Scientist: The target is a cellulose binding domain-containing protein from Micromonosporaceae: MVDQWAGLSPAAGCTASYRVPGQWQGGFQGEVTVRDSGTAPVSGWSVRFAFADGQRISQPWNARLTQSGAEVTAGSTGWNGALTPGARAAFGFLASTSGGTTTGPVSCTAT

The starting minibinder is: MKVTIKYDPDERKFYFKKSSDSEWKEMERDDDSGTARARLGNGDIMIIAFPGKNEINAVVIYKNKPYYGSSVDNEVEFDLPDDD

Predicted structure:
């Protein structure tokens, strides 16, 4: 039983937030900010989300990023994965779109 | 048209200029990410610059087209096409 996990132990964890700081006809810049949301350091992170509107990433940076169909997985590099609680890293990309710039829920897994 | 971005590693700041300008202008930096941004013209050109491990990177969105460049020497230059 893990009824005591709420509020008792340090948890390594991360959150990710997504925004679109730039947009033009047929394309946009996505940016994801990763934050150590726990009480313990993380050594790396992995972000996953799905595009809803046929977006295709053409140029990622600051992440080891892959896209398979609508699914995007972006992992930390060897230089931006270590975070202390409250610290942040960011990665970005250029993408094409035929419609919107939104994603489904953005998840982060600490490693 | 030429746009040049430079990075000062001591200040951790990005600057840009067009070839027609006489002086460098500081880009606005997001302290959390280290990413810097600028707009010039009447917003017709957007510049995004960010540091990597051993290089700097920049994207210039010009006439709705993105141009990506990187440099290990703290300076990136873009030679942007003109439709006219």
């Amino acid at each position: 039983m893990v009824d005591q996990w709420a509020g008792l132990s340090p948890a390594a964890g991360c959150t990710a937030s997504y925004r679109v700081p730039g947009q033009w006809q047929g394309g946009f810049q996505g940016e994801v900010t990763v934050r150590d949301s726990g009480t313990a350091p993380v050594s790396g992170w992995s972000v996953r989300f799905a595009f809803a509107d046929g977006q295709r990433i053409s140029q990622p940076w600051n992440a080891r990023l892959t896209q398979s169909g609508a699914e995007v997985t972006a992992g930390s590099t060897g230089w931006n994965g270590a975070l202390t609680p409250g610290a942040r890293a960011a990665f970005g990309f250029l993408a094409s779109t035929s419609g919107g710039t939104t994603t489904g829920p953005v998840s982060c897994t600490a490693t | 048209m030429k746009v040049t971005i430079k990075y000062d590693p001591d200040e951790r700041k990005f600057y840009f200029k067009k070839s027609s300008d006489s002086e460098w202008k500081e880009m606005e930096r997001d302290d959390d990410s280290g990413t810097a941004r600028a707009r010039l013209g009447n917003g017709d050109i957007m510049i995004i610059a960010f540091p990597g491990k051993n290089e700097i990177n920049a994207v210039v969105i010009y006439k709705n087209k993105p141009y990506y460049g990187s440099s290990v020497d703290n300076e990136v230059e873009f030679d942007l096409p003109d439709d006219d």

Colleague: Every structure and binding outcome here is a prediction from a modelled interface, not a measurement.

Scientist: Does Met46→Arg, on the binder's fifth strand, disrupt association with the target?

Colleague: No, predicted association is essentially unaffected. Methionine rests against target Gly22, while arginine only grazes the loop from Pro21 to Gln23. That suggests the methionine contact contributes little here. The starting sequence remains the working design.

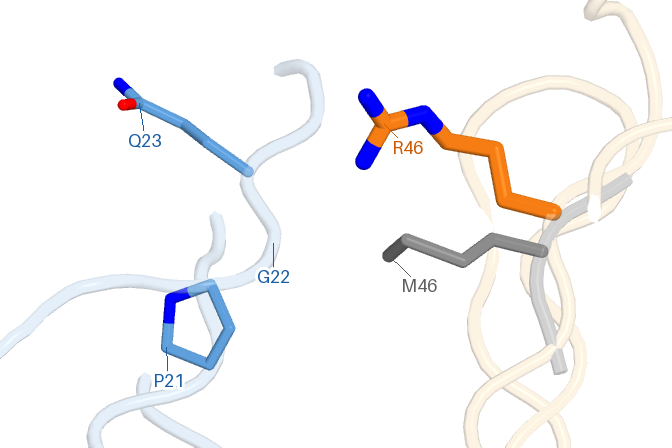
Met46→Arg beside target Pro21, Gly22 and Gln23, with the old side chain gray, the new one orange and target residues blue. Dashes in these pictures mark polar contacts in a single prediction; only those that persist from model to model count as bonds in the text.

Scientist: With Asp30→Glu on the third strand, would binding suffer?

Colleague: Yes, it is predicted to, so aspartate stays. Binder Asp30 forms a salt bridge with target Arg19 while sitting near the negative Glu31. A longer acid might upset that balance, but the mutant cannot be placed reliably enough to tell.

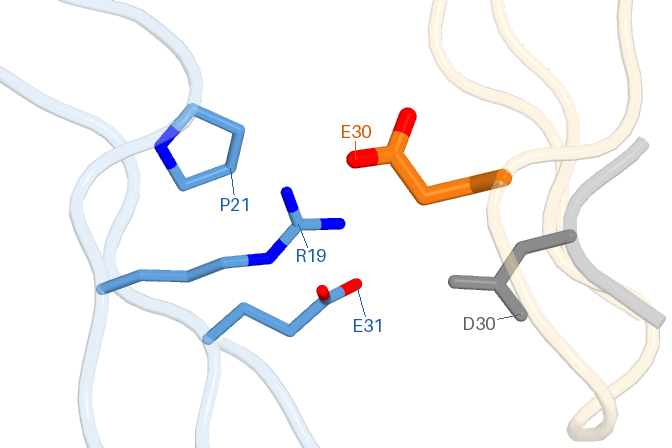
Asp30→Glu, overlaid on the earlier design's pose, with target Arg19, Pro21 and Glu31.

Scientist: True or false: a mutant with Ile48→Leu, Phe50→Trp and Ile61→Ala binds about as well as the working design?

Colleague: False; it is predicted to bind worse and is dropped. The original residues lie against target Gln29, Trp61 and Trp24, respectively. Tryptophan could crowd its site and alanine could leave a gap, but the mutant's pose is uncertain and no single mutation can be blamed.

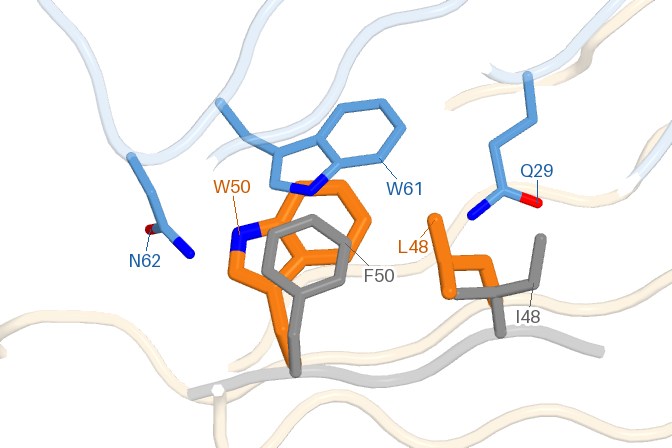
Ile48→Leu and Phe50→Trp with target Gln29, Trp61 and Asn62.

Scientist: Does Ile61→Val, on the sixth strand, compromise recognition of the target?

Colleague: No, modelled recognition is about the same. Valine is one carbon smaller but still reaches target Trp24, apparently offering its ring enough hydrophobic surface. The working design keeps isoleucine.

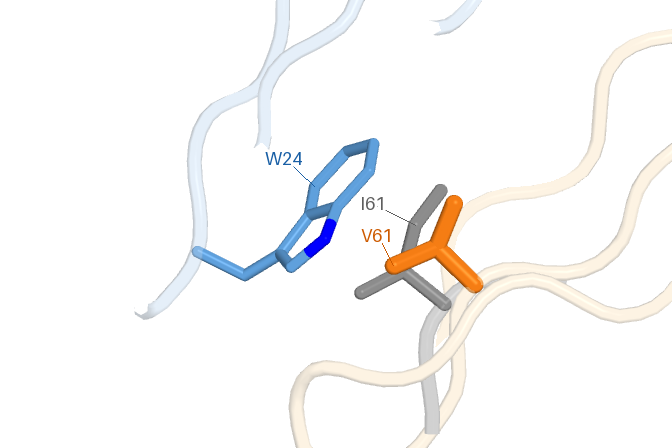
Ile61→Val beside target Trp24.

Scientist: Would Pro66→His, on the seventh strand, strengthen the binder's grip?

Colleague: No, predicted binding stays roughly where it was. Proline touches target Trp24, whereas histidine meets Gln59 and Leu94. Binder Met46, Ile48 and Ile61 gain contacts with target Trp24, Trp61 and Leu94, respectively, while binder Asp32 stops packing against target Arg88. The gains and losses may cancel, and histidine is not adopted.

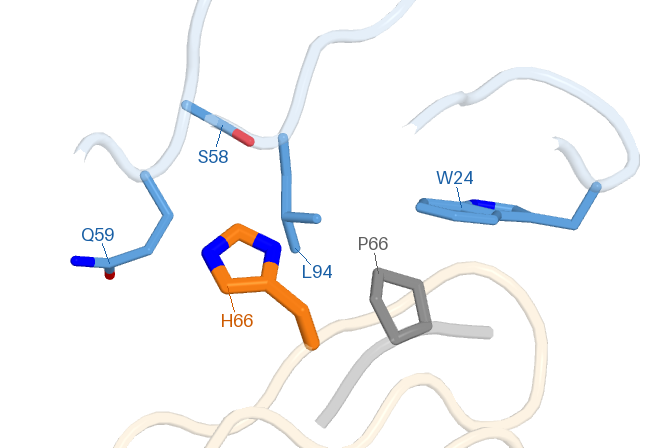
Pro66→His with target Trp24, Ser58, Gln59 and Leu94.

Scientist: Do Met46→His, Ile61→Ser and Tyr68→Arg together disrupt association?

Colleague: Yes, predicted association weakens, so the set is discarded. The original residues contact target Gly22, Trp24 and Gln59, respectively, and where their replacements sit is unclear. A small polar serine may cover Trp24 poorly, though its effect cannot be separated from the others.

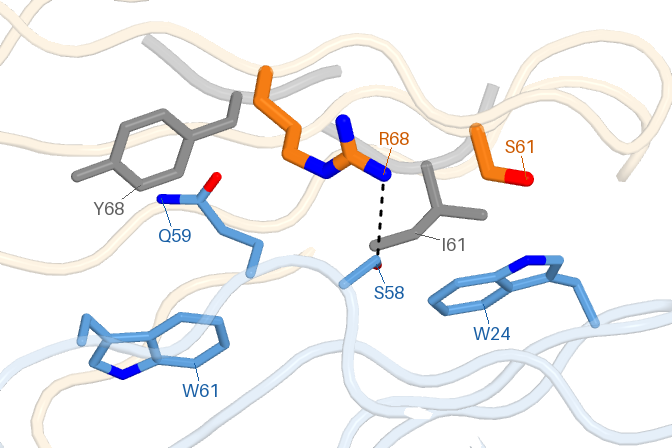
Tyr68→Arg and Ile61→Ser with target Trp24, Ser58, Gln59 and Trp61.

Scientist: If Ile48→Thr, Pro66→Ala and Tyr68→Arg were combined, would binding suffer?

Colleague: No, it is expected to improve, and all three enter the working design. Threonine only brushes target Pro21 and Gln29, where isoleucine packed against Gln29. Alanine keeps proline's contact with target Trp24 and adds Leu94. Position 68 moves from target Gln59 to Trp61, and binder Ile61 gains target Gly22. Arginine's flat, positive end generally suits aromatic rings, but the credit belongs to the set, especially since the previous mutant also has Tyr68→Arg.

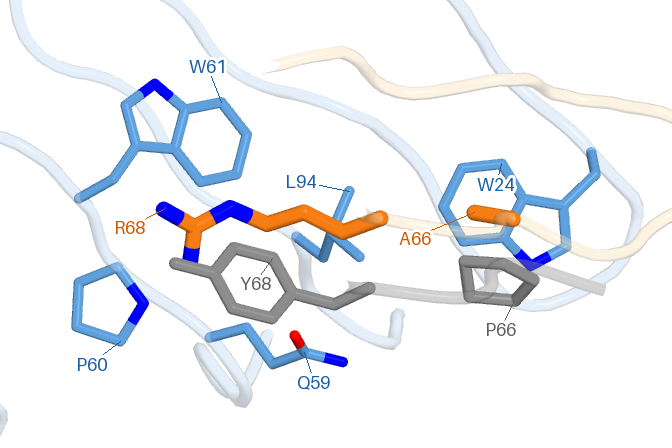
Pro66→Ala and Tyr68→Arg with target Trp24, Gln59, Pro60, Trp61 and Leu94.

Scientist: Suppose I claim that adding Asp32→His, Arg37→Lys and Ile61→Val leaves binding about equal. True or false?

Colleague: False; computed binding is worse, and none is kept. Histidine loses the loop aspartate's salt bridge with target Arg88 and hardly reaches that residue. Lysine preserves arginine's bridge to target Glu31, still near the positive Arg19, and valine holds target Trp24 but loses Gly22. The missing Arg88 bridge is a plausible cause, though it is not isolated.

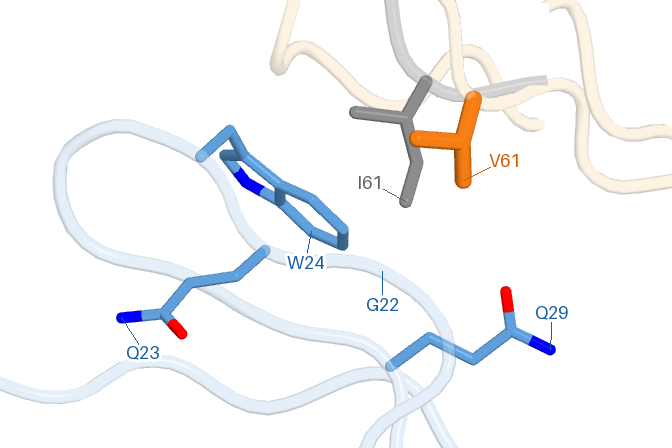
Ile61→Val with target Gly22, Gln23, Trp24 and Gln29.

Scientist: Does the loop mutation Lys53→Ile compromise recognition?

Colleague: Yes, predicted recognition is compromised, so lysine stays. It lies against target Trp79, which isoleucine scarcely reaches, and binder Ala66 also loses target Leu94. Reach and flexibility may matter more here than hydrophobicity.

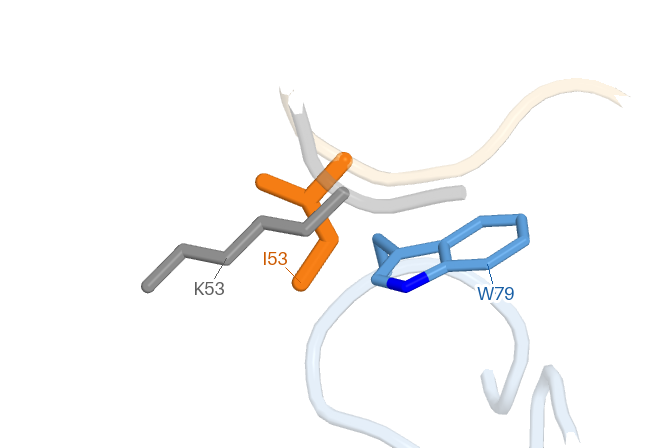
Lys53→Ile beside target Trp79, with the old binder overlaid on the new pose.

Scientist: Would Thr48→Arg, Asn64→His and Ala66→Leu strengthen the grip?

Colleague: No, the predicted grip is far weaker, and the set is rejected. In the working design, Thr48 skims target Pro21 and Gln29, and Ala66 sits against target Trp24 and Leu94. The binder's loop residue Asn64 touches target Trp24 and Gln25 and hydrogen bonds to the latter's backbone. Added bulk or loss of that bond could hurt, but there is no trustworthy pose to settle it.

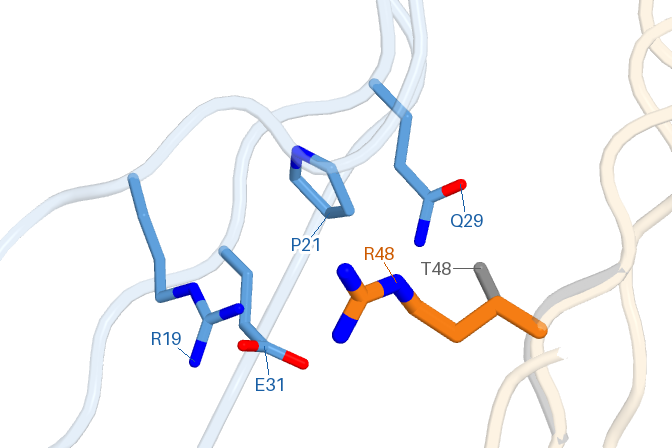
Thr48→Arg, overlaid on the earlier design's pose, with target Arg19, Pro21, Gln29 and Glu31.

Scientist: Does Lys53→Glu disrupt association?

Colleague: No, association is predicted to improve, and Glu53 joins the working design. Like lysine, glutamate rests against target Trp79, and binder Arg39 gains a hydrogen bond to the backbone of target Pro21. Both long, flexible side chains keep a contact that isoleucine nearly loses, though that does not explain why the negative one does better.

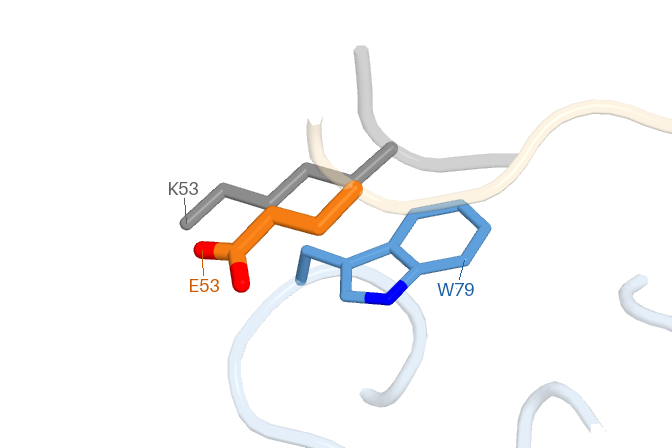
Lys53→Glu beside target Trp79.

Scientist: If Ala36→Ile were made on the fourth strand, would binding suffer?

Colleague: Yes, modelled binding suffers, so alanine is retained. Neither residue touches the target consistently, yet the pose shifts. Binder Asp32 switches its salt bridge from target Arg88 to Arg19, and binder Thr48 and Pro51 lose hydrogen bonds to target Gln29 and Asn62. Target Arg88 gains a backbone hydrogen bond with binder Asp31 but now lies near the binder's positive Arg29. The extra bulk seems to act indirectly, by changing how the binder sits.

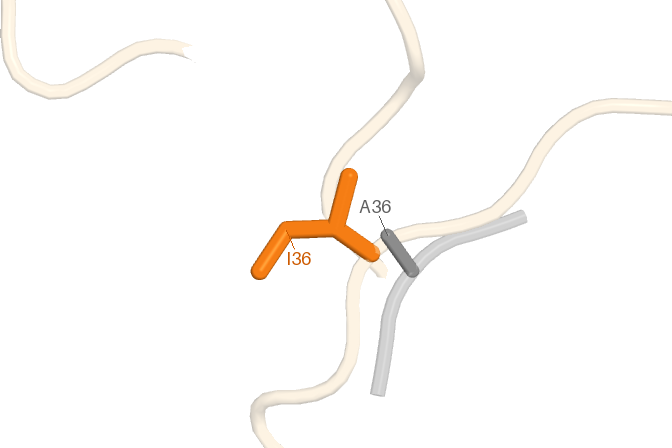
Ala36→Ile, with no target residue close enough to be drawn.

Scientist: True or false: the Phe50→Val mutant and the working design bind about equally?

Colleague: False; the mutant is predicted to bind far worse and is set aside. Phenylalanine extends from the fifth strand onto target Trp61, while valine only skims Trp61 and Asn62. Binder Arg39 and Met46 lose their contacts with target Pro21, although binder Thr35 gains a hydrogen bond to target Glu31. Valine is probably too short to fill this space.

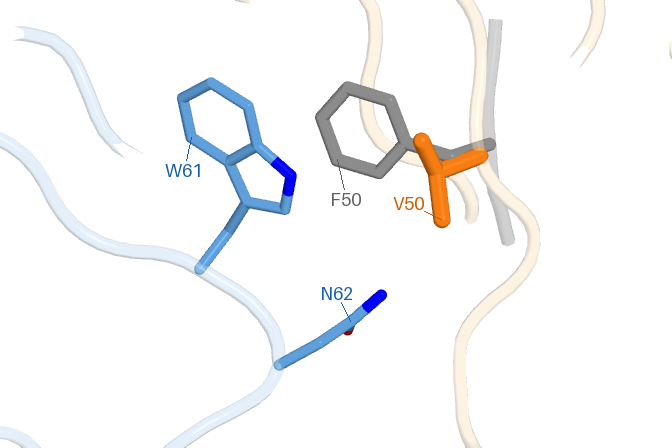
Phe50→Val with target Trp61 and Asn62.

Scientist: Does Ser33→Asp, in a binder loop, compromise recognition?

Colleague: Yes, computed recognition declines, so serine stays. Aspartate keeps serine's contacts with target Arg88 and Ala89 and adds Ala90, but forms no salt bridge with the arginine. New packing appears elsewhere, while binder Arg39 and Thr48 lose their hydrogen bonds to target Pro21 and Gln29. Those losses may outweigh the added contact.

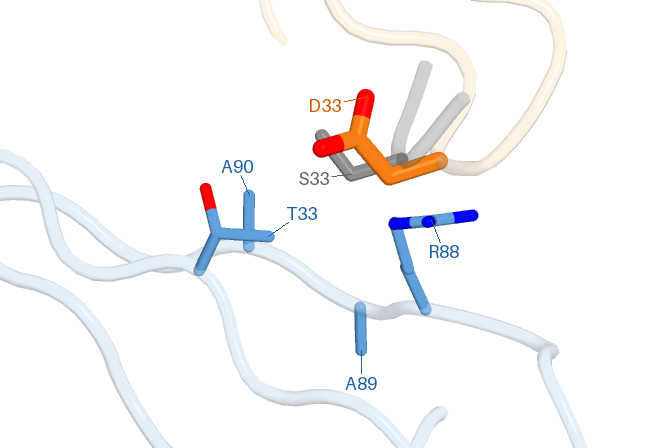
Ser33→Asp with target Thr33, Arg88, Ala89 and Ala90.

Scientist: Would Phe50→Leu tighten the binder's hold?

Colleague: No, predicted binding is roughly unchanged, and the working design keeps phenylalanine. Leucine settles against target Ala90 instead of Trp61, which binder Asn57 now touches. As with valine, binder Thr35 gains its hydrogen bond and Arg39 loses its own, so that exchange hardly explains their different outcomes. More likely, leucine is large enough to maintain hydrophobic packing, even without a ring.

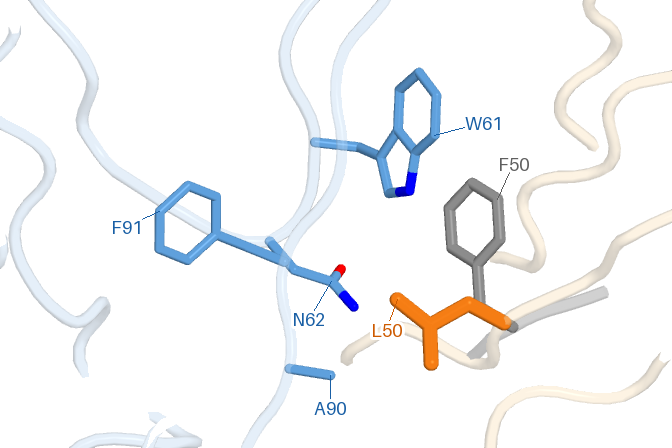
Phe50→Leu with target Trp61, Asn62, Ala90 and Phe91.

Scientist: Does Arg68→Asp, on the seventh strand, disrupt association?

Colleague: Yes, predicted association is severely disrupted, so arginine remains. Aspartate touches target Leu94 instead of Trp61, and binder Thr48 loses its hydrogen bond to target Gln29. A short acid presumably suits this largely nonpolar patch poorly, being costly to bury and lacking the packing surface of arginine or tyrosine.

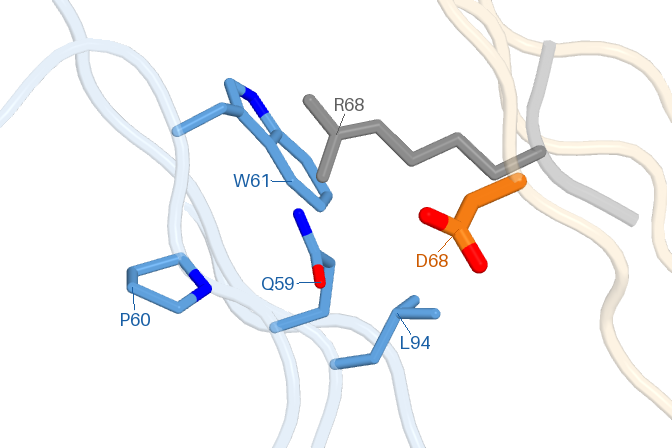
Arg68→Asp with target Gln59, Pro60, Trp61 and Leu94.

Scientist: Would binding suffer with Ala66→Glu?

Colleague: Yes, it is expected to suffer greatly, and alanine is kept. Glutamate retains target Leu94 and hydrogen bonds to Ser58, but loses Trp24. Other contacts rearrange, with binder Val59 moving from target Trp61 to Leu94. Since proline and the larger histidine fare alike here, charge seems a likelier problem than size alone.

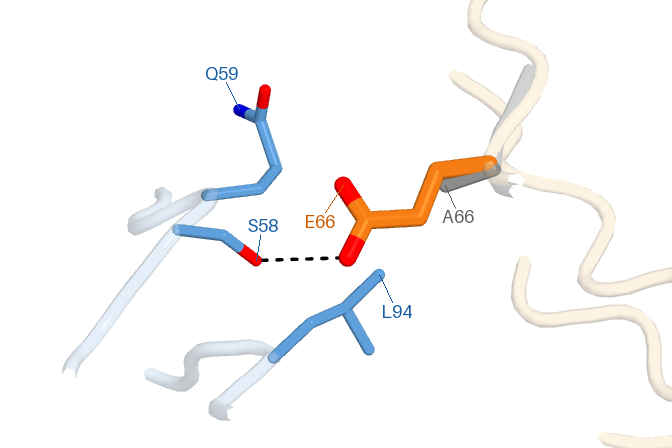
Ala66→Glu with target Ser58, Gln59 and Leu94, the old binder overlaid on the new pose.

Scientist: True or false: Arg37→Ile, on the fourth strand, leaves binding about equal?

Colleague: False; the mutant is predicted to bind better and becomes the working design. Arginine touches target Pro21 and forms a salt bridge with Glu31, whereas isoleucine makes no lasting contact. Binder Thr35 now hydrogen bonds to target Glu31, and binder Thr48 and Val59 pack against target Gln29. Removing a long, positive side chain may let its neighbours settle closer. The Thr35 bond alone is an unlikely explanation, since Phe50→Val and Phe50→Leu also produce it.

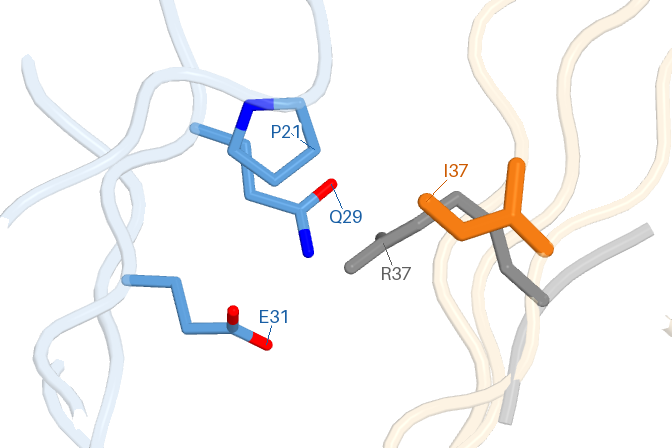
Arg37→Ile with target Pro21, Gln29 and Glu31.

Scientist: Which design is best overall?

Colleague: The one carrying Arg37→Ile, Ile48→Thr, Lys53→Glu, Pro66→Ala and Tyr68→Arg. Its interface is confidently modelled, and it is predicted to bind far better than the start. Its sequence is: MKVTIKYDPDERKFYFKKSSDSEWKEMERDDDSGTAIARLGNGDIMITAFPGENEINAVVIYKNKAYRGSSVDNEVEFDLPDDD

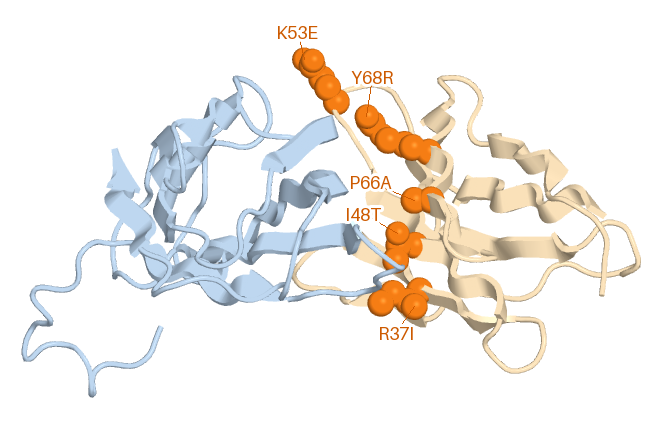
The whole final complex, with the target pale blue, the binder pale orange and side chains that differ from the start as orange spheres.

Scientist: So what does this target want from a binder?

Colleague: The predictions favor covering its tryptophans. Target Trp61 is met by binder Phe50, Val59 and Arg68, with a sizeable hydrophobic residue preferred at 50 and a long side chain apparently useful at 68. Target Trp24 takes nonpolar partners, binder Ile61 and Ala66. Target Trp79 suits a long, flexible residue at binder position 53, with glutamate the best of those tried.

Around these, the favored design has polar contacts: binder Asp32 forms a salt bridge with target Arg88, and binder Thr35, Thr48, Pro51 and Asn64 hydrogen bond with target Glu31, Gln29, Asn62 and Gln25, respectively, the proline through its backbone. At binder position 37, isoleucine is preferred to arginine even at the cost of a salt bridge.

On the binder, the predictions argue most strongly against valine at 50, glutamate at 66, aspartate at 68, and the combination of Arg48, His64 and Leu66. They also discourage glutamate at 30, aspartate at 33, and isoleucine at 36 or 53.